The target was a bacterial toxin, or possibly one domain of it, and the binder was a nanobody of 113 residues.

Target sequence: MKDIRWNTEKNQKLIDERGISFENIVDYLERGEILEVFDHPNQDKYKAQKVFSIQITDYVYLVPFVETESEIFLKTIIPSRQATKKHRGGK

Starting nanobody: DVQLVESGGGLVQPGGSLRLSCAASESIAGISLLAWYRQGPGEQRELVAVIFKTGLILYADSVKGRFTISRDNAKNMVYLLMSNLRPEDTAVYYCNRSANAPWGQGTQVTVSS

The predicted pose of the binder on its target:
């Protein structure tokens, strides 16, 4: 998708370290596999950043992004124990 | 902070259509994204559709081909056109810019024969 972009070096690090890429994330976005979208909790430091919450297999990933007039820029991919527990209905 | 008010819900037969409206208290032209969620009886709130300022649109798999989200920046409105409605679409529908922002009262959609 030409309106979704990311840093190529960051993508390679994510592949090397976590086995997951921004291309994988785009696939999930295009399939509508999004749990929710929310404002980054730290708006003082990350003003205007938003976060996709996406389930991939048994785990929930948070994908911070920014939106300009012409594109969506994905920042990173973060596995989240808290979001995974919340999605599974943890008690 | 922008206030979003949902309307247009109602009782409809299976196979019917409804158009939900989301009226914003101020300009939405600068708002990054706007989304519709829904919450059925005894269920968790789920994302239905997202429309971005860039014009990108994403739909939940369960509604693809049946629902259409749109935004009218000149009127400060977001719409959800729902077609071929099913009993499973019964829910309170909410419009929001962020899942961690305050939720409105929503608008009830009931699909029943």
């Amino acid at each position: 998708m030409k309106d979704i972009r990311w840093n190529t070096e960051k993508n390679q690090k994510l592949i090397d370290e976590r086995g997951i890429s921004f291309e994988n994330i785009v696939d999930y976005l295009e399939r509508g596999e999004i749990l929710e979208v929310f404002d980054h909790p730290n708006q003082d430091k990350y003003k205007a950043q938003k976060v996709f919450s996406i389930q991939i297999t048994d785990y929930v990933y948070l994908v911070p992004f920014v939106e300009t007039e012409s594109e969506i820029f994905l920042k990173t991919i973060i596995p989240s124990r808290q979001a995974t527990k919340k999605h599974r209905g943890g008690k | 902070d922008v206030q979003l008010v949902e309307s247009g819900g109602g009782l409809v037969q299976p196979g019917g259509s409804l158009r939900l409206s989301c009226a914003a208290s101020e300009s939405i032209a600068g708002i990054s994204l706007l989304a519709w969620y829904r919450q059925g009886p005894g269920e968790q709130r789920e994302l239905v559709a997202v429309i971005f300022k860039t014009g990108l649109i994403l739909y939940a798999d369960s509604v693809k081909g049946r629902f259409t989200i749109s935004r009218d920046n000149a009127k400060n409105m977001v719409y959800l056109l729902m077609s071929n409605l099913r009993p499973e679409d019964t829910a309170v529908y909410y419009c929001n810019r962020s899942a961690n922002a305050p939720w409105g009262q929503g608008t009830q959609v009931t699909v029943s024969s």

The site centred on the target's strand residues Leu35 to Asp39, Lys50, Phe52, Phe65, Glu67 and Ile72, with neighbouring loops and helices around them. Residues are numbered sequentially along each chain, not by an antibody scheme. All structures and outcomes here were computed rather than measured, so a real binder may behave differently.

## Candidate 1: CDR1 and CDR3

L34I/A99S was predicted to bind more strongly than the starting design. In CDR3, the binder's Ala99 had rested against the target's Glu36 and Phe38 and made a backbone-to-backbone hydrogen bond with Val37. Serine kept that bond and the Glu36 packing, lost the Phe38 contact, and added hydrogen bonds to Glu36 and the Val37 backbone.

Binder position 34, in CDR1, had no lasting target contact as leucine or isoleucine. A small hydroxyl suits an acidic strand edge, making serine the likelier cause, though the swaps were not separated here. Both went into the working design.

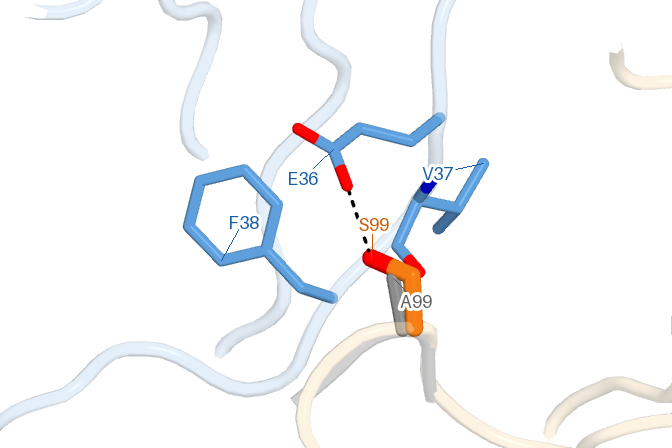
A99S beside the target's Glu36, Val37 and Phe38, with the old side chain gray, the new one orange and target residues blue. Here and below, any dashes link polar atoms that lie close in one sampled model; the text counts only contacts that most of the models share.

## Candidate 2: CDR1 and CDR2

S32H/Y59N was likely a setback for predicted binding. The binder's Ser32 had hydrogen-bonded to the target's Glu67 and packed against Lys50, whereas the bulkier histidine only grazed Lys50. In CDR2, Tyr59 had made a backbone hydrogen bond with the target's Gly32, and asparagine held no steady contact. Either loss could have been responsible, and neither swap was kept.

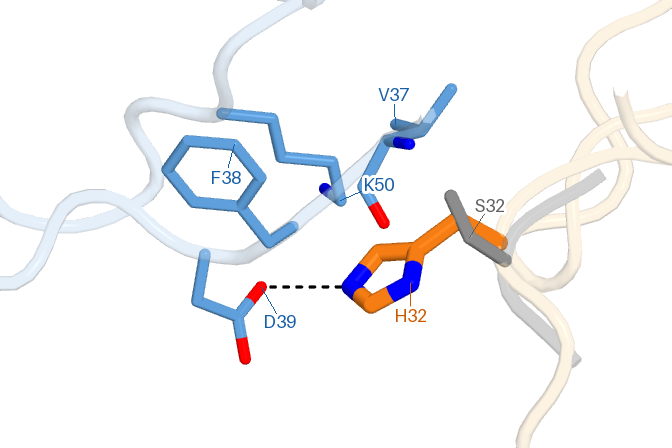
S32H near the target's Val37, Phe38, Asp39 and Lys50, with the old binder laid onto the new pose.

## Candidate 3: CDR3

After S99D, the modelled interface was plausibly far less stable. Aspartate preserved the hydrogen bonds to the target's Val37 backbone, but replaced serine's bond to Glu36 with a negative charge beside that same acid. Repulsion in place of a hydrogen bond probably explained the drop. Contacts shifted elsewhere too, with the binder's Ser32 leaving the target's Lys50. Ser99 stayed.

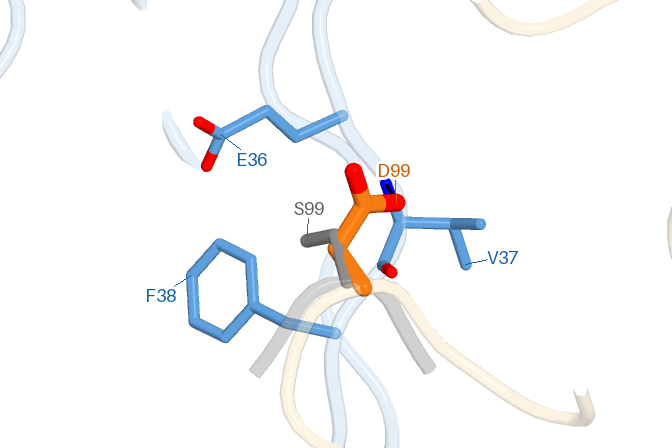
S99D beside the target's Glu36, Val37 and Phe38.

## Candidate 4: CDR2 and CDR3

With T54R/S99R, the predicted affinity fell sharply. The complex could not be placed reliably, so the new contacts were unknown. The binder's Thr54 had lain against the target's Glu67, Ser70 and Glu71, and Ser99 against Glu36. Arginine might seem a natural partner for these acids, but its length may have been hard to accommodate at one or both positions. The pair was dropped.

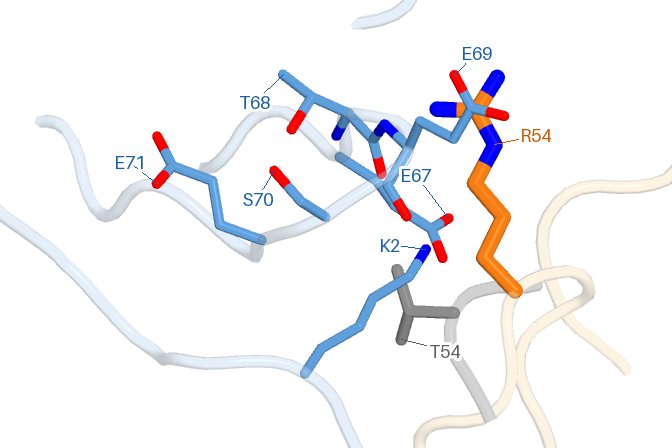
T54R with the target's Lys2 and Glu67 to Glu71.

## Candidate 5: adjacent CDR3 residues

Once S98F/S99V was made, the binder was expected to grip far more loosely than the working design, and no convincing pose emerged. The binder's Ser98 had touched the target's Phe38 and hydrogen-bonded to the Asp39 backbone, next to Ser99's bonds with Glu36 and Val37. Removing both hydroxyls and adding hydrophobic bulk probably disrupted this close polar fit, though the blame could not be divided. Both serines remained.

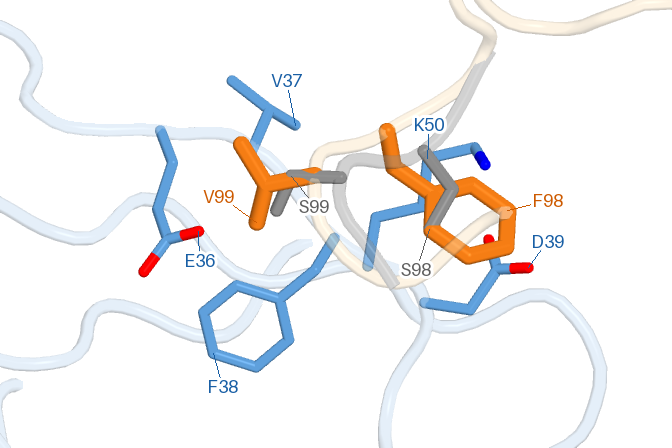
S98F/S99V laid onto the earlier design's pose, near the target's Glu36 to Asp39 and Lys50.

## Candidate 6: CDR1 and CDR2

I'd call S32P/F52E a heavy loser for predicted binding. It gave no trustworthy pose. The binder's Phe52 had nestled among the target's Phe52, Phe65, Ile72 and Glu67, where glutamate would bring charge into a largely hydrophobic patch beside another acid. Proline at binder position 32 would also remove the hydroxyl available to the target's Glu67 and constrain CDR1. Either could have been enough, and both were discarded.

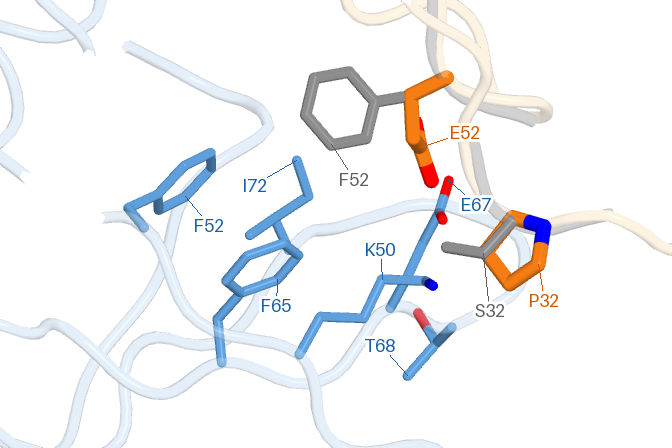
S32P/F52E laid onto the earlier design's pose, near the target's Lys50, Phe52, Phe65, Glu67, Thr68 and Ile72.

## Candidate 7: CDR2

Y59L came out stronger than the working design in predicted binding. The binder's Tyr59 had made a backbone bond with the target's Gly32, while leucine merely brushed Arg31 and Gly32. Elsewhere, the binder's Leu33 gained a backbone hydrogen bond to the target's Glu67 and Lys53 gained packing on Glu69, but Thr54 lost its hold on Glu67. These exchanges did not clearly explain the gain. Leu59 was carried forward.

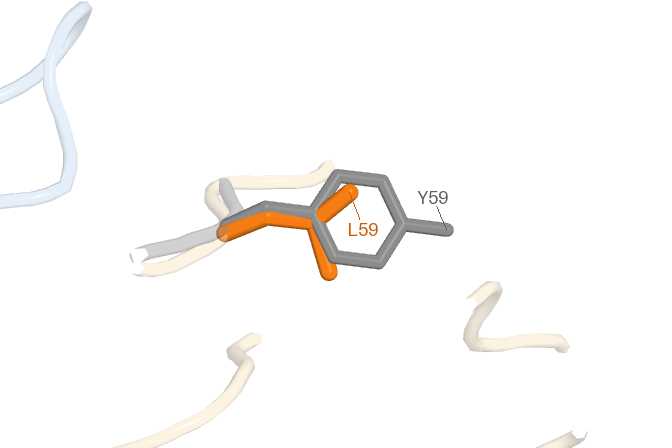
Y59L, with no target residue close enough to be drawn.

## Candidate 8: CDR2

T54M was likely an improvement in predicted binding. The binder's Thr54 had by now touched only the target's Ser70 and Glu71. Methionine also reached Asp3, Glu67 and Ile72, and the backbone hydrogen bond from this position to Glu67 returned. Its flexible, uncharged side chain probably filled space that threonine could not reach.

The binder's Leu58 also met the target's Phe52, and Leu59 formed the backbone bond with Gly32, although the contacts that Leu33 and Lys53 had just gained disappeared. Met54 joined the working design.

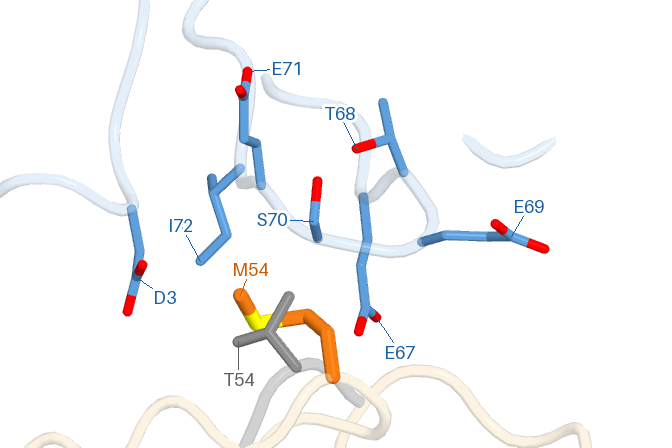
T54M among the target's Asp3 and Glu67 to Ile72.

## Candidate 9: CDR2 and CDR3

The modelled interface after M54T/S99A was plausibly much less stable. Both positions had returned to their starting residues. Threonine lost methionine's reach to the target's Asp3 and Ile72, and alanine lost serine's extra hydrogen bonds to Glu36 and Val37. The binder's Leu58 also parted from the target's Phe52. This fitted the earlier gains without showing how much each reversal cost. Met54 and Ser99 were retained.

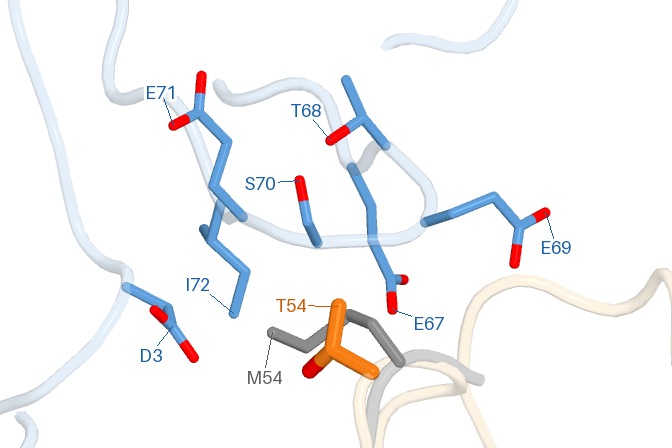
M54T among the target's Asp3 and Glu67 to Ile72.

## Candidate 10: CDR2 and CDR3

With L56I/S99N, the computed affinity dropped steeply. The binder's Leu56 had packed against the target's Met1 and Ile4, whereas isoleucine met Asp3 and Ile72. Asn99 kept the bonds to the Val37 backbone but not the one to Glu36.

In the binder's framework, Tyr37 lost its contacts with the target's Glu36 and Val37, and Leu47 left Glu36. Even these mild changes in shape seemed to disturb the wider fit, though neither was tested alone. Neither was adopted.

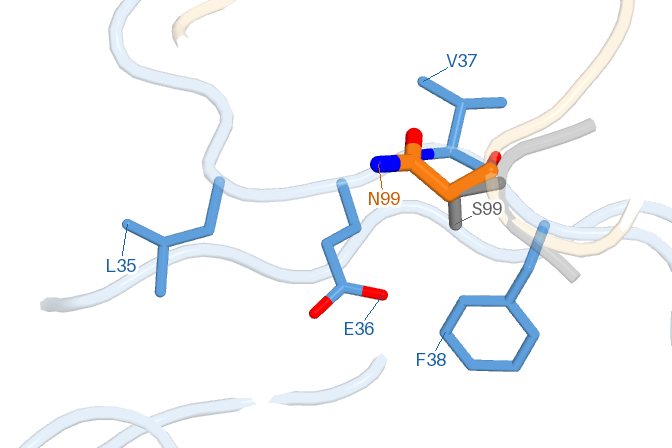
S99N beside the target's Leu35 to Phe38.

## Candidate 11: CDR3

Once R97L was made, the binder was predicted to hold the target more loosely than the working design did. The binder's Arg97 had formed a salt bridge with the target's Asp39 while lying near the like-charged Lys50. Leucine removed both interactions and made only glancing contact with Lys50. The salt bridge was apparently worth more than the repulsion cost, and Arg97 stayed.

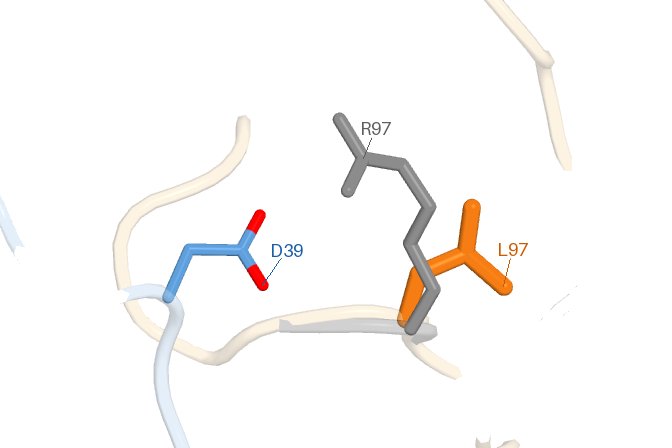
R97L near the target's Asp39.

## Candidate 12: CDR2

I'd judge F52Y a major loser for predicted binding. Adding just a hydroxyl to the binder's Phe52 left no dependable pose. The original ring had packed against the target's Phe52, Phe65, Glu67 and Ile72, and that patch may have offered neither room nor a hydrogen-bond partner for a polar tip. Phenylalanine was kept.

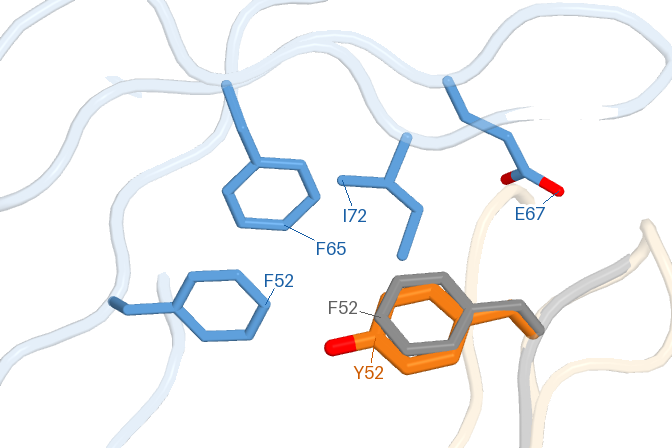
F52Y laid onto the earlier design's pose, among the target's Phe52, Phe65, Glu67 and Ile72.

## Candidate 13: CDR3

A101G was far weaker than the working design in predicted binding. Neither residue made steady contact with the target, so direct contacts did not explain it. However, the binder's Tyr37 lost its hold on the target's Glu36 and Val37, and Leu47 lost Glu36. Glycine may have loosened CDR3 and unsettled the framework beside it. Ala101 remained.

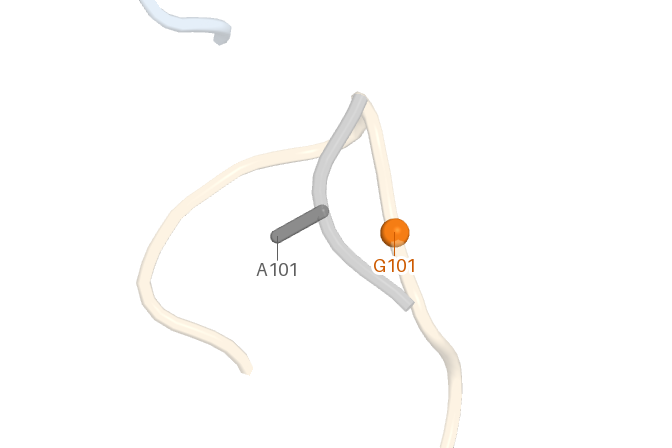
A101G, with no target residue near enough to be drawn.

## Candidate 14: CDR2

F52D was likely a severe setback for predicted binding, with no reliable pose. Aspartate removed the binder's ring from the patch around the target's Phe52, Phe65 and Ile72, and would put a short, charged group near Glu67. Together with the tyrosine result, this suggested that the patch tolerated polarity poorly. The swap was rejected.

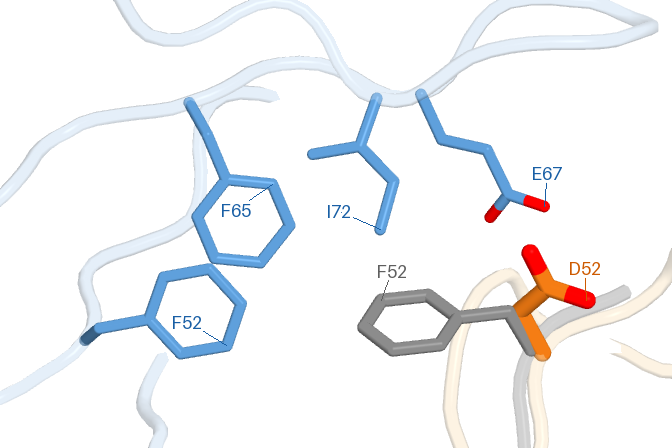
F52D laid onto the earlier design's pose, among the target's Phe52, Phe65, Glu67 and Ile72.

## Candidate 15: two CDR2 residues

After M54S/L56F, the predicted interface was plausibly far less stable. Serine exchanged methionine's broad packing and backbone bond to the target's Glu67 for a hydrogen bond to Lys2. Phe56 lay against the target's Lys2 and Ile72 instead of Met1 and Ile4. Lost hydrophobic packing was a reasonable explanation, but the two swaps could not be disentangled. The working design was unchanged.

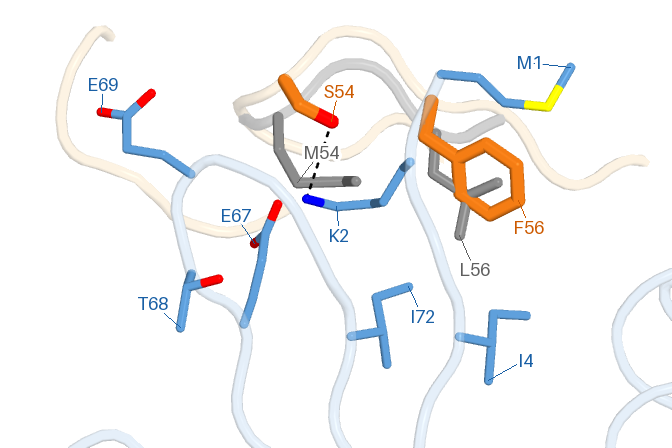
M54S/L56F near the target's Met1, Lys2, Ile4, Glu67, Thr68, Glu69 and Ile72.

## Candidate 16: CDR3

With S99G, the expected affinity fell a long way. Glycine kept only the backbone-to-backbone bond with the target's Val37, losing the other Val37 bond and all contact with Glu36. The binder's Ser98 and Asn100 gained contacts with the target's Asp39, but these did not compensate. This lone swap supported a role for serine's side chain, although added flexibility may also have hurt. Ser99 stayed.

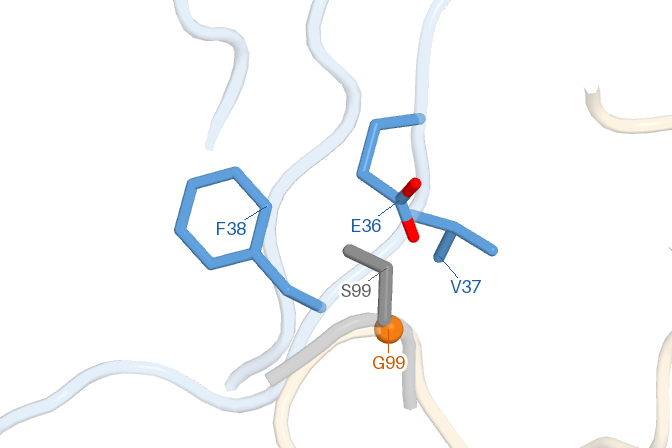
S99G beside the target's Glu36, Val37 and Phe38.

## Candidate 17: CDR2 and CDR3

Once F52L/S98D was made, the modelled grip was looser than that of the working design. The binder's Leu52 touched only the target's Glu67, losing Phe52, Phe65 and Ile72. Asp98 kept serine's contacts but placed a negative charge near the target's Asp39, and the binder's Asn100 lost its bond to the Asp39 backbone.

Both changes could have contributed. The drop was milder than with polar residues at binder position 52, perhaps because leucine remained hydrophobic. Neither swap was kept.

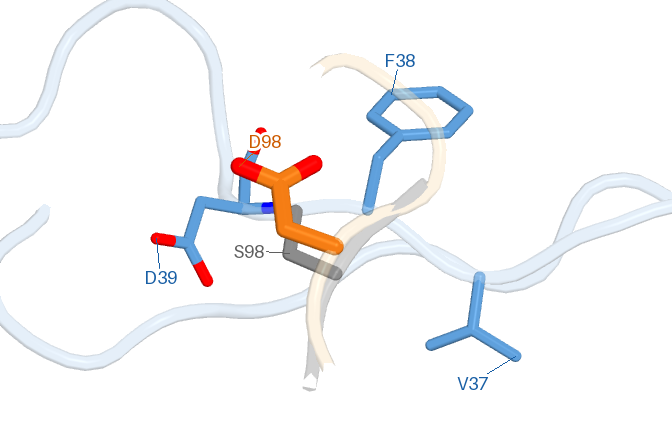
S98D beside the target's Val37, Phe38 and Asp39.

## The best design

Candidate 8 was the best overall, carrying L34I/T54M/Y59L/A99S. It was predicted to bind far better than the starting design, with a confidently modelled interface.

Final sequence: DVQLVESGGGLVQPGGSLRLSCAASESIAGISLIAWYRQGPGEQRELVAVIFKMGLILLADSVKGRFTISRDNAKNMVYLLMSNLRPEDTAVYYCNRSSNAPWGQGTQVTVSS

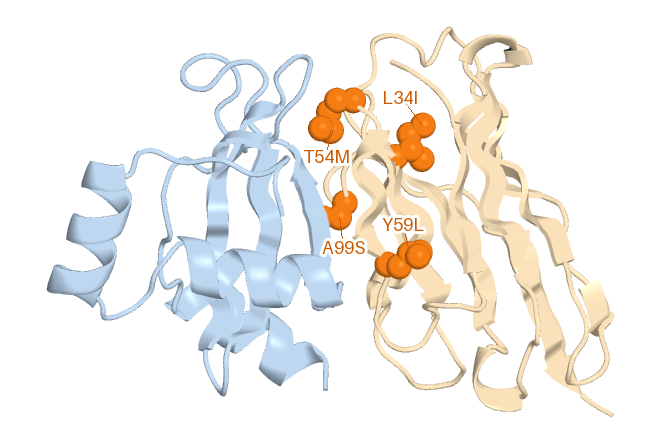
The whole final complex, with the target pale blue, the binder pale orange and side chains that differ from the start as orange spheres.

## What the predictions favored

Along the target's Glu36 to Asp39 strand, the predictions favored small polar CDR3 side chains. The binder's Ser99 bonded to Glu36 and Val37, Ser98 and Asn100 met the Asp39 backbone, and Arg97 supplied a salt bridge. Every replacement of Ser99 fared far worse, though only aspartate and glycine were tested alone.

On the target's Phe52, Phe65 and Ile72 patch, they favored phenylalanine at binder position 52, flanked by flexible, hydrophobic methionine at 54 and leucine at 56. The binder's Ser32 and the CDR2 backbone provided hydrogen bonds to the target's Glu67. Leu59 and Ala101 were also preferred despite little or no side-chain contact.

The changes to avoid were polar groups at binder position 52, acids facing the target's Glu36 and probably Asp39, loss of the Arg97 charge, and glycine at binder positions 99 or 101.